Variants of a nanobody against a Sphingomonas TonB C-terminal domain-containing protein

The target was a TonB C-terminal domain-containing protein from Sphingomonas, possibly a single domain of it: MTLLTLLTLVQAMPLVPTPVPAAPPIARSPIDWAALPPLPYRRTPQPTTSMVNFVVTELRRNECPRPMPVMGRTQLQVDVAVLIGEDDLVRATIPRAIGCPTVEQYGAGLVVSFARGNLMPHFVKGGSWYRASLRFDWTE

The starting binder was a nanobody, numbered sequentially rather than by an antibody scheme: QLQLVESGGGLVQAGGSMRLSCAASGSISFYAMGWHRQAPGKQRELVAAIWFGLTRYDDSVKGRFTISRDNTKNTVYLQMNSLKVEDTAVYYCARAEVFFDDPDYWGQGTQVTVSS

This is the structural model for those sequences.
């Protein structure tokens, strides 16, 4: 029963064969992040200064991998797969691995908070998976 | 309107243990939950917080206190070990939207008294 929703969506894909296997269903294989539609926020959220400070502190404290600064600024993207149920509520989150479990889990929680009462209406029987991307930006 | 009800407080000797419970009248899944305390004459302070798999503790309680939750029972726990007289306070359960944000709901509090 896992990923039956994705299997029905495959029926709408072009019939052109690919030389690389199609992205596996979420429940059986690693997530195809490029194939996930973006989470449809009513108002695009922006992390607050306190949220950025938490991320920076956790990256340093846990010695996590960090992107190289560009002109003194560092940008970190945290992707989260989000299952939205038929009631337009968050049912599950799966953060993308970036080598920093505390930041990954924090990102998942922020997505839930940002989505609460803030999604465009939609109707998908059985629920659907989306990608939410958080961008944390700070000066080194 | 969410209601939070603490229980498990009381009198305990220094070095002892105590477990506090906080029963929520509705779902606490996906919310940040925390325990705060207020000693006489002091400001209320965050003791422990939990959000998803993240936990955070005040330095004065690290290694002695453990926060946990059971989302199926809408209940948050605070296990307090190696209690000290300075842990004496009213302990409050609280909910927040985001980790370390100001709580939007508070319980009524439960007294913890640690005697020497």
């Amino acid at each position: 029963m896992t990923l039956l929703t994705l299997l029905t969506l495959v029926q709408a894909m072009p019939l052109v064969p690919t030389p690389v296997p199609a992205a596996p269903p979420i429940a059986r294989s690693p997530i195809d992040w490029a194939a996930l539609p973006p989470l449809p926020y009513r108002r695009t959220p922006q992390p607050t200064t306190s949220m950025v400070n938490f991320v920076v502190t956790e990256l340093r404290r846990n010695e996590c991998p960090r992107p190289m600064p560009v002109m003194g600024r560092t940008q970190l993207q945290v992707d989260v797969a989000v299952l939205i149920g038929e009631d337009d509520l968050v049912r599950a989150t799966i953060p993308r691995a970036i080598g920093c479990p505390t930041v990954e889990q924090y990102g998942a929680g922020l997505v839930v908070s940002f989505a609460r009462g803030n999604l465009m209406p939609h109707f998908v029987k059985g629920g659907s998976w989306y990608r939410a991307s958080l961008r944390f930006d700070w000066t080194e | 309107q969410l209601q939070l009800v603490e229980s498990g407080g009381g009198l305990v000797q220094a070095g002892g243990s105590m477990r506090l419970s906080c029963a929520a009248s509705g779902s606490i899944s996906f919310y940040a939950m925390g325990w705060h305390r207020q000693a006489p004459g002091k400001q209320r302070e965050l003791v422990a917080a939990i959000w998803f798999g993240l936990t955070r503790y005040d330095d004065s309680v690290k290694g002695r206190f453990t926060i946990s939750r059971d989302n199926t029972k809408n209940t948050v726990y605070l296990q307090m070990n190696s209690l000290k007289v300075e842990d004496t306070a009213v302990y409050y359960c609280a909910r927040a939207e985001v980790f370390f944000d100001d709580p939007d709901y508070w319980g009524q509090g439960t007294q913890v008294t640690v005697s020497s």

All structures and effects described here were predicted by computation, and none was verified by measurement.

Step 1 combined Leu54→Tyr and Arg56→Phe in the binder's CDR2. Leu54 had rested against target Thr102, Gln105 and Tyr106, while Arg56 had formed a salt bridge with target Glu58, close to the like-charged target Arg61. Of the starting baseline and the variant, the better predicted binder was the baseline, by far. The variant could not be placed reliably on the target. Crowding by the larger tyrosine or loss of the salt bridge may have been responsible.

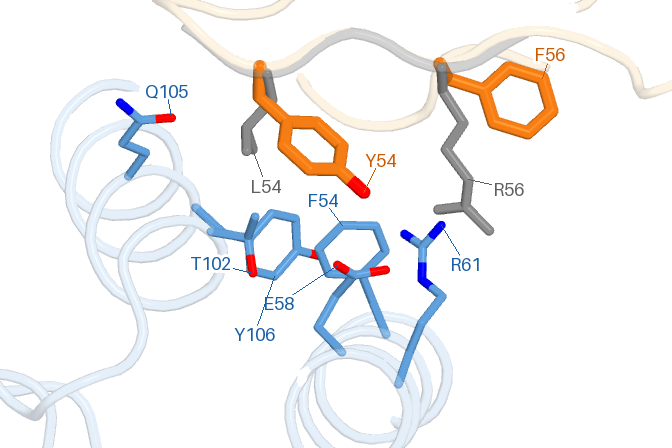
Leu54→Tyr and Arg56→Phe overlaid on the baseline pose, with old side chains gray, new ones orange, and target Phe54, Glu58, Arg61, Thr102, Gln105 and Tyr106 blue. Only one of the repeated predictions is pictured each time, with dashes for its possible hydrogen bonds; the text follows the consensus of the predictions, so the two can differ.

Step 2 introduced Glu97→Tyr in CDR3, where the glutamate had formed a salt bridge with Arg116, in a target loop. Modeling suggested that the binder lost much of its affinity. No dependable binding geometry emerged, probably because a neutral ring could not replace the charge pairing.

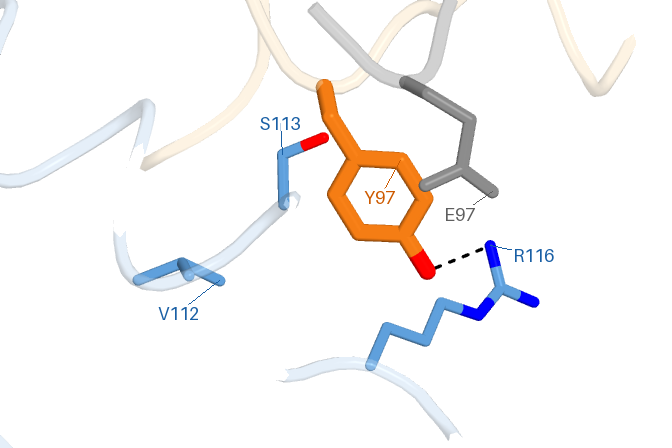
Glu97→Tyr beside target Val112, Ser113 and Arg116.

Step 3 made Tyr31→Gln in CDR1, replacing a ring that had lain against target Arg116. The predicted effect was weaker binding. The new contacts were uncertain, but a flexible amide presumably offered the arginine a poorer surface than a flat ring did.

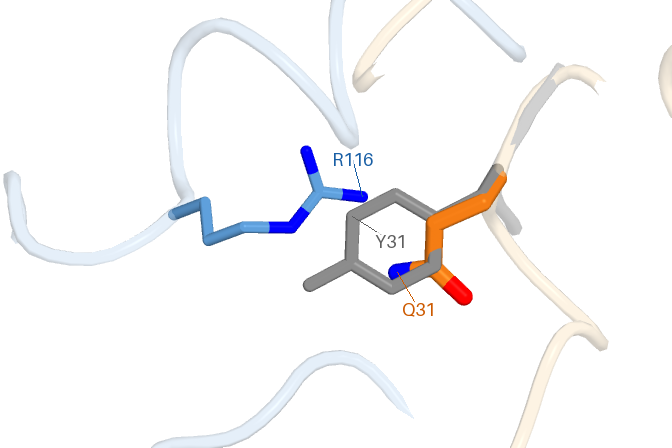
Tyr31→Gln overlaid on the baseline pose near target Arg116.

Step 4 tested Arg56→Ser, at the CDR2 position that had paired with target Glu58 near target Arg61. Once serine was in the sequence, predicted affinity was far lower, and the complex was poorly defined. Serine is short and uncharged, so the result suggested that the arginine's reach to Glu58 was worth more than any repulsion from Arg61 cost.

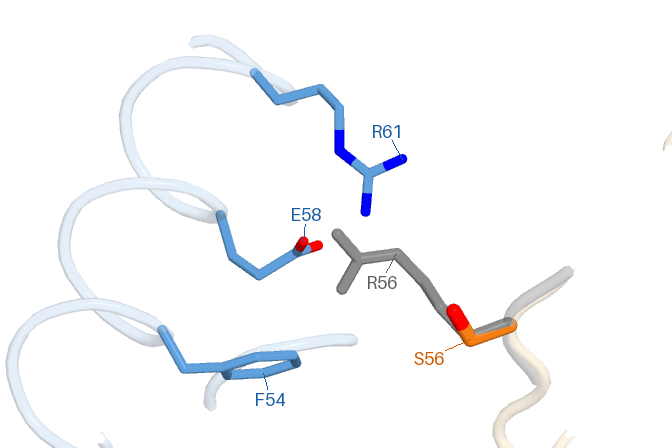
Arg56→Ser overlaid on the baseline pose near target Phe54, Glu58 and Arg61.

Step 5 paired Gly53→Arg in CDR2 with Glu97→Thr in CDR3. Gly53 had only grazed target Gln105, and Glu97 had bridged to target Arg116. For predicted binding, the pair was strongly detrimental, and no reliable orientation was found. Removal of the acid was a plausible cause, as in step 2, although the bulky new arginine could also have contributed.

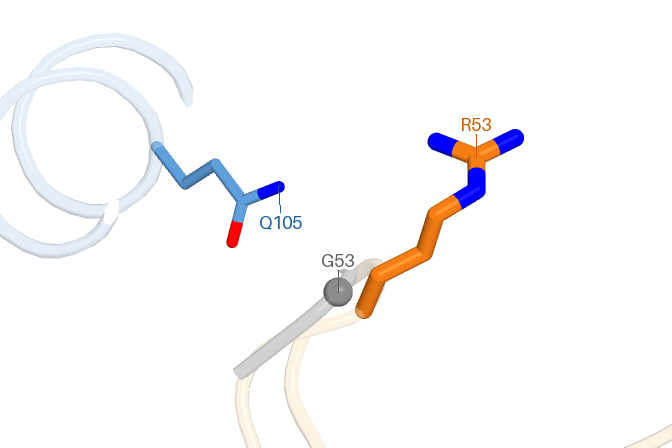
Gly53→Arg overlaid on the baseline pose near target Gln105.

Step 6 introduced Phe30→Glu in CDR1. The phenylalanine had touched target Val112, and its backbone had hydrogen-bonded to target Arg116. Between the baseline and this variant, the better predicted binder was the variant, by a wide margin. Glu30 kept both contacts and added a salt bridge with Arg116, while binder Glu97 gained a hydrogen bond to target Ser113. Glutamate probably suited the site because its methylene groups could still meet the valine while its carboxylate gave Arg116 another acidic partner. This variant became the baseline.

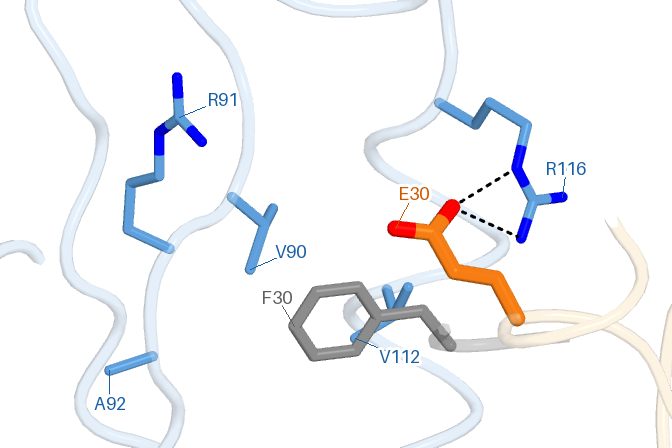
Phe30→Glu among target Val90, Arg91, Ala92, Val112 and Arg116.

Step 7 combined Glu30→Tyr and Glu97→Trp. Both glutamates had paired with target Arg116, with Glu30 also touching target Val112 and Glu97 bonding to target Ser113. Modeling indicated a large loss of affinity and gave no trustworthy structure of the complex. The likeliest explanation was that bulky neutral rings had deprived Arg116 of its acidic partners.

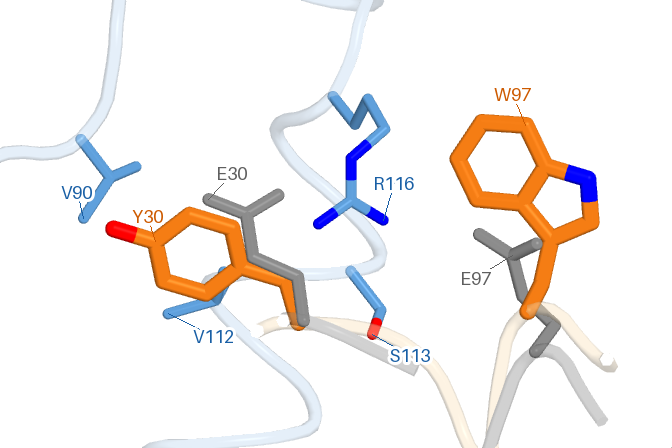
Glu30→Tyr and Glu97→Trp beside target Val90, Val112, Ser113 and Arg116.

Step 8 paired Gly53→Ser in CDR2 with Phe99→Leu in CDR3. Gly53 had made marginal contact with target Gln105, and Phe99 had leaned on target Phe54 and Tyr106. The computed effect was stronger binding. Ser53 formed a hydrogen bond with Gln105, and Leu99 stayed against Phe54 but no longer met Tyr106. The small hydroxyl may have supplied a useful polar contact, or leucine may have fitted more easily, but the two were not tested apart. Both were carried into the baseline.

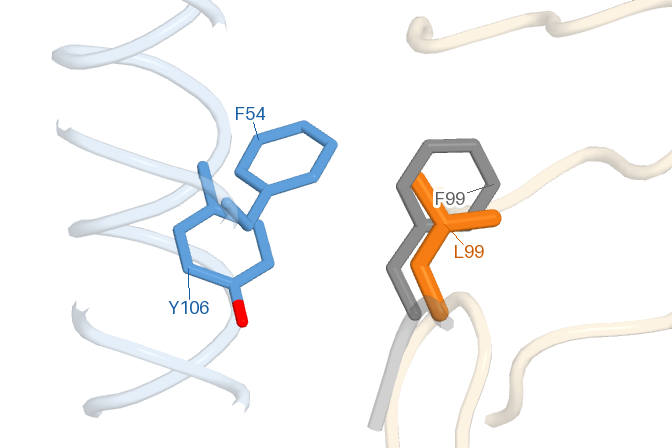
Phe99→Leu beside target Phe54 and Tyr106.

Step 9 made Glu97→Arg and Val98→Thr in CDR3. Glu97 had engaged target Ser113 and Arg116, and Val98 had nestled among target Met51, Tyr106 and Leu110. With both mutations in place, expected affinity was much lower, and the binder's position was unresolved. Either could have done harm, since the first would set a positive charge near Arg116 and the second a hydroxyl in a hydrophobic patch.

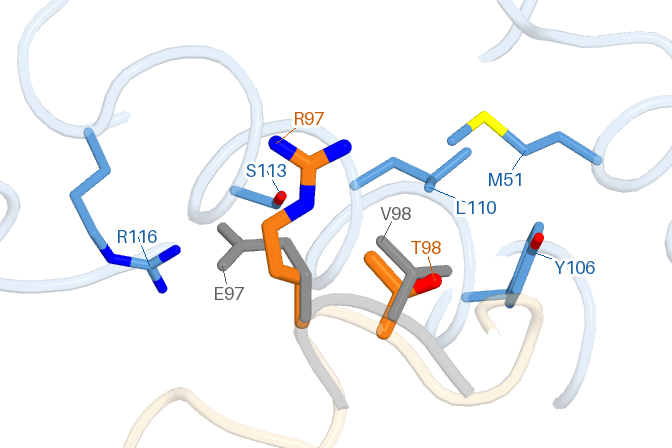
Glu97→Arg and Val98→Thr overlaid on the baseline pose near target Met51, Tyr106, Leu110, Ser113 and Arg116.

Step 10 combined Tyr31→Gln and Leu99→Trp, whose original side chains had contacted target Arg116 and Phe54, respectively. As far as modeled binding went, the combination was highly detrimental. No contacts could be assigned with confidence. Gln31 had already been unfavorable alone, and the large indole may have added crowding near Phe54.

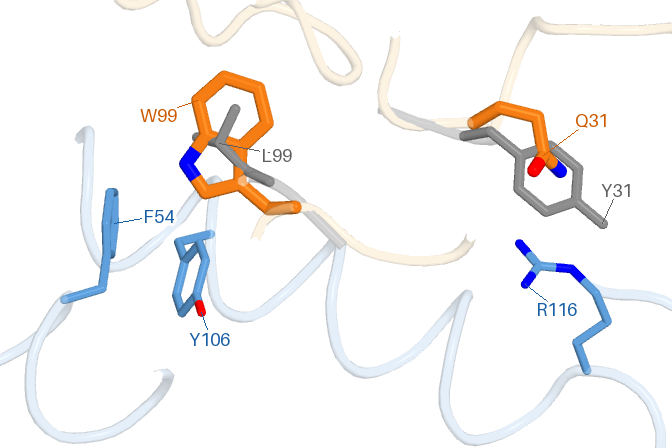
Tyr31→Gln and Leu99→Trp overlaid on the baseline pose near target Phe54, Tyr106 and Arg116.

Step 11 paired Tyr31→Phe in CDR1 with Phe100→Ala in CDR3. Tyr31 had lain against target Arg116, and Phe100 against target Phe54. Of the two designs, the variant was predicted to bind better than the baseline. Phe31 and Ala100 each kept the same partner. Binder Leu99 gained both packing and a backbone hydrogen bond with target Tyr106, while binder Val98 lost contact with that residue. The hydroxyl at position 31 thus appeared dispensable, and alanine may have let CDR3 settle differently, although neither mutation could be credited alone. Both entered the baseline.

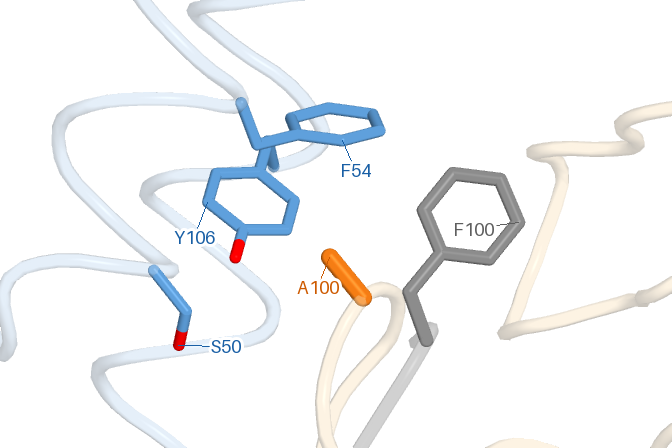
Phe100→Ala beside target Ser50, Phe54 and Tyr106.

Step 12 made Glu30→Asp in CDR1 and Phe52→Leu in CDR2. Glu30 had contacted target Val112 and paired with target Arg116, and Phe52 had covered target Gly109 and Val112. According to the model, affinity fell sharply. Asp30 preserved the salt bridge, but neither new residue packed against Val112, and Leu52 scarcely reached Gly109. A hydrogen bond from binder Asp101 to target Ser50 also disappeared. The smaller side chains probably left too much of the target helix uncovered, and charge pairing alone seemed insufficient.

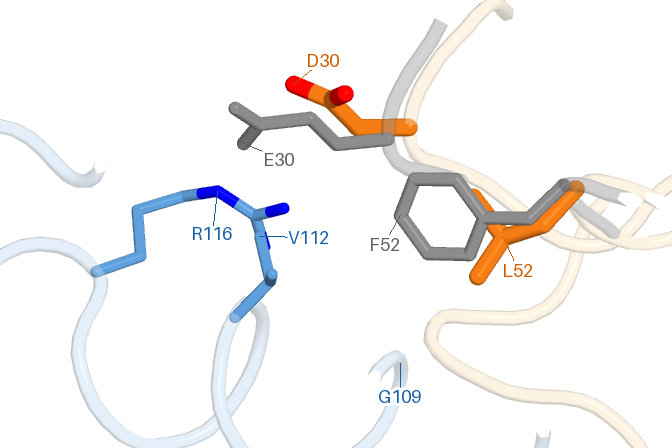
Glu30→Asp and Phe52→Leu beside target Gly109, Val112 and Arg116.

Step 13 tested Glu97→Arg alone, replacing the side chain that had hydrogen-bonded to target Ser113 and bridged to target Arg116. The expected effect was weaker binding. Arg97 only brushed Ser113, the salt bridge was gone, and the binder shifted on the target. Together with the other replacements here, this pointed to a preference for negative charge opposite Arg116.

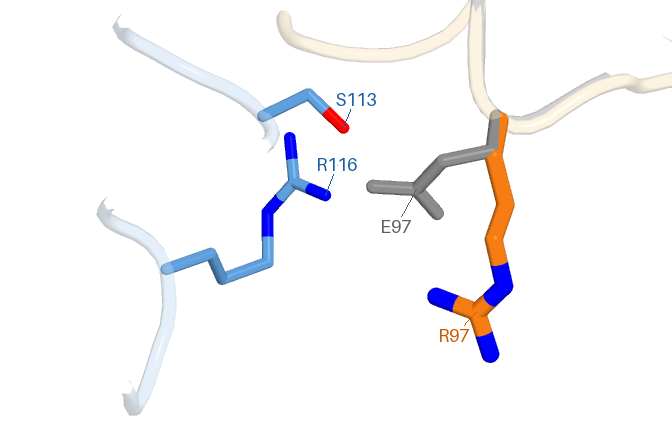
Glu97→Arg beside target Ser113 and Arg116.

Step 14 combined Phe31→Tyr in CDR1 with Asp102→Glu in CDR3. Phe31 had rested on target Arg116, whereas Asp102 had made no consistent contact with the target. Once these mutations were present, computed affinity was far lower, and the arrangement of the complex was uncertain. The contacts did not explain this result. Tyr31 had been accommodated in earlier baselines, but the effect of Glu102 was not isolated.

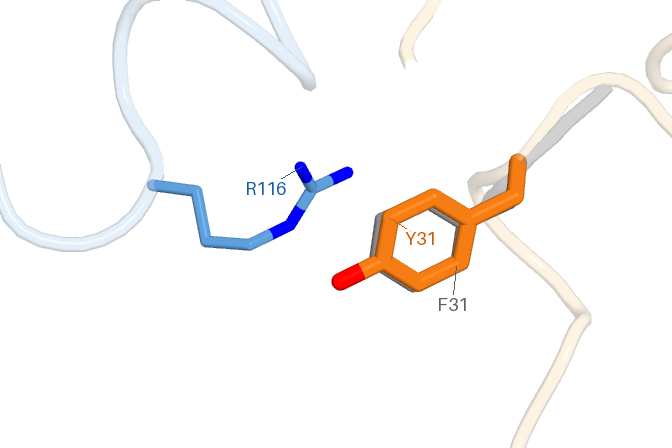
Phe31→Tyr overlaid on the baseline pose near target Arg116.

Step 15 paired Ser53→His with Val98→Gln. Ser53 had hydrogen-bonded to target Gln105, and Val98 had sat against target Met51 and Leu110. In terms of predicted binding, the pair was severely detrimental. His53 hardly touched Gln105, and Gln98 kept Leu110 but lost Met51. Binder Leu99 also lost its packing and backbone hydrogen bond with target Tyr106, and binder framework residue Lys62 no longer lay near the like-charged target Arg61. Histidine may have been too large to reproduce serine's bond, and glutamine too polar for the hydrophobic patch.

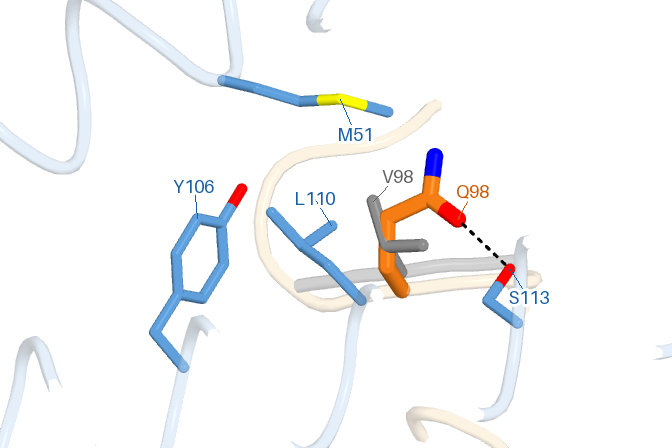
Val98→Gln among target Met51, Tyr106, Leu110 and Ser113.

The best design overall was that of step 11, which was predicted to bind far better than the start and had a confidently modeled interface. It carried Phe30→Glu, Tyr31→Phe, Gly53→Ser, Phe99→Leu and Phe100→Ala: QLQLVESGGGLVQAGGSMRLSCAASGSISEFAMGWHRQAPGKQRELVAAIWFSLTRYDDSVKGRFTISRDNTKNTVYLQMNSLKVEDTAVYYCARAEVLADDPDYWGQGTQVTVSS

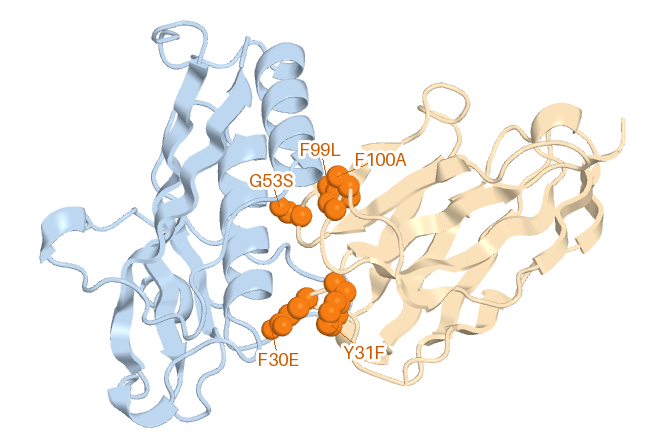
The final complex, with the target pale blue, the binder pale orange, and side chains that differ from the start shown as orange spheres.

The predictions favored a binder that surrounded target Arg116 with glutamates at positions 30 and 97 and an aromatic ring at 31. Along the target's helices they favored hydrophobic cover, with binder Phe52 over target Gly109 and Val112, binder Val98 against target Met51 and Leu110, and binder Leu54 against target Thr102, Gln105 and Tyr106, although these positions were changed only in paired mutations. Binder Trp51 covered target Tyr106, Gly109 and Leu110 but was never varied. Near target Phe54, leucine at binder position 99 and alanine at 100 sufficed. The preferred polar partners were binder Arg56 for target Glu58 and, less certainly, the small binder Ser53 for target Gln105. The predictions argued most directly against removing the charge at binder position 56 or 97, or replacing the ring at 31 with glutamine. More tentatively, they disfavored smaller side chains at 30 and 52, bulky ones at 53 and 54, tryptophan at 99 and polar residues at 98.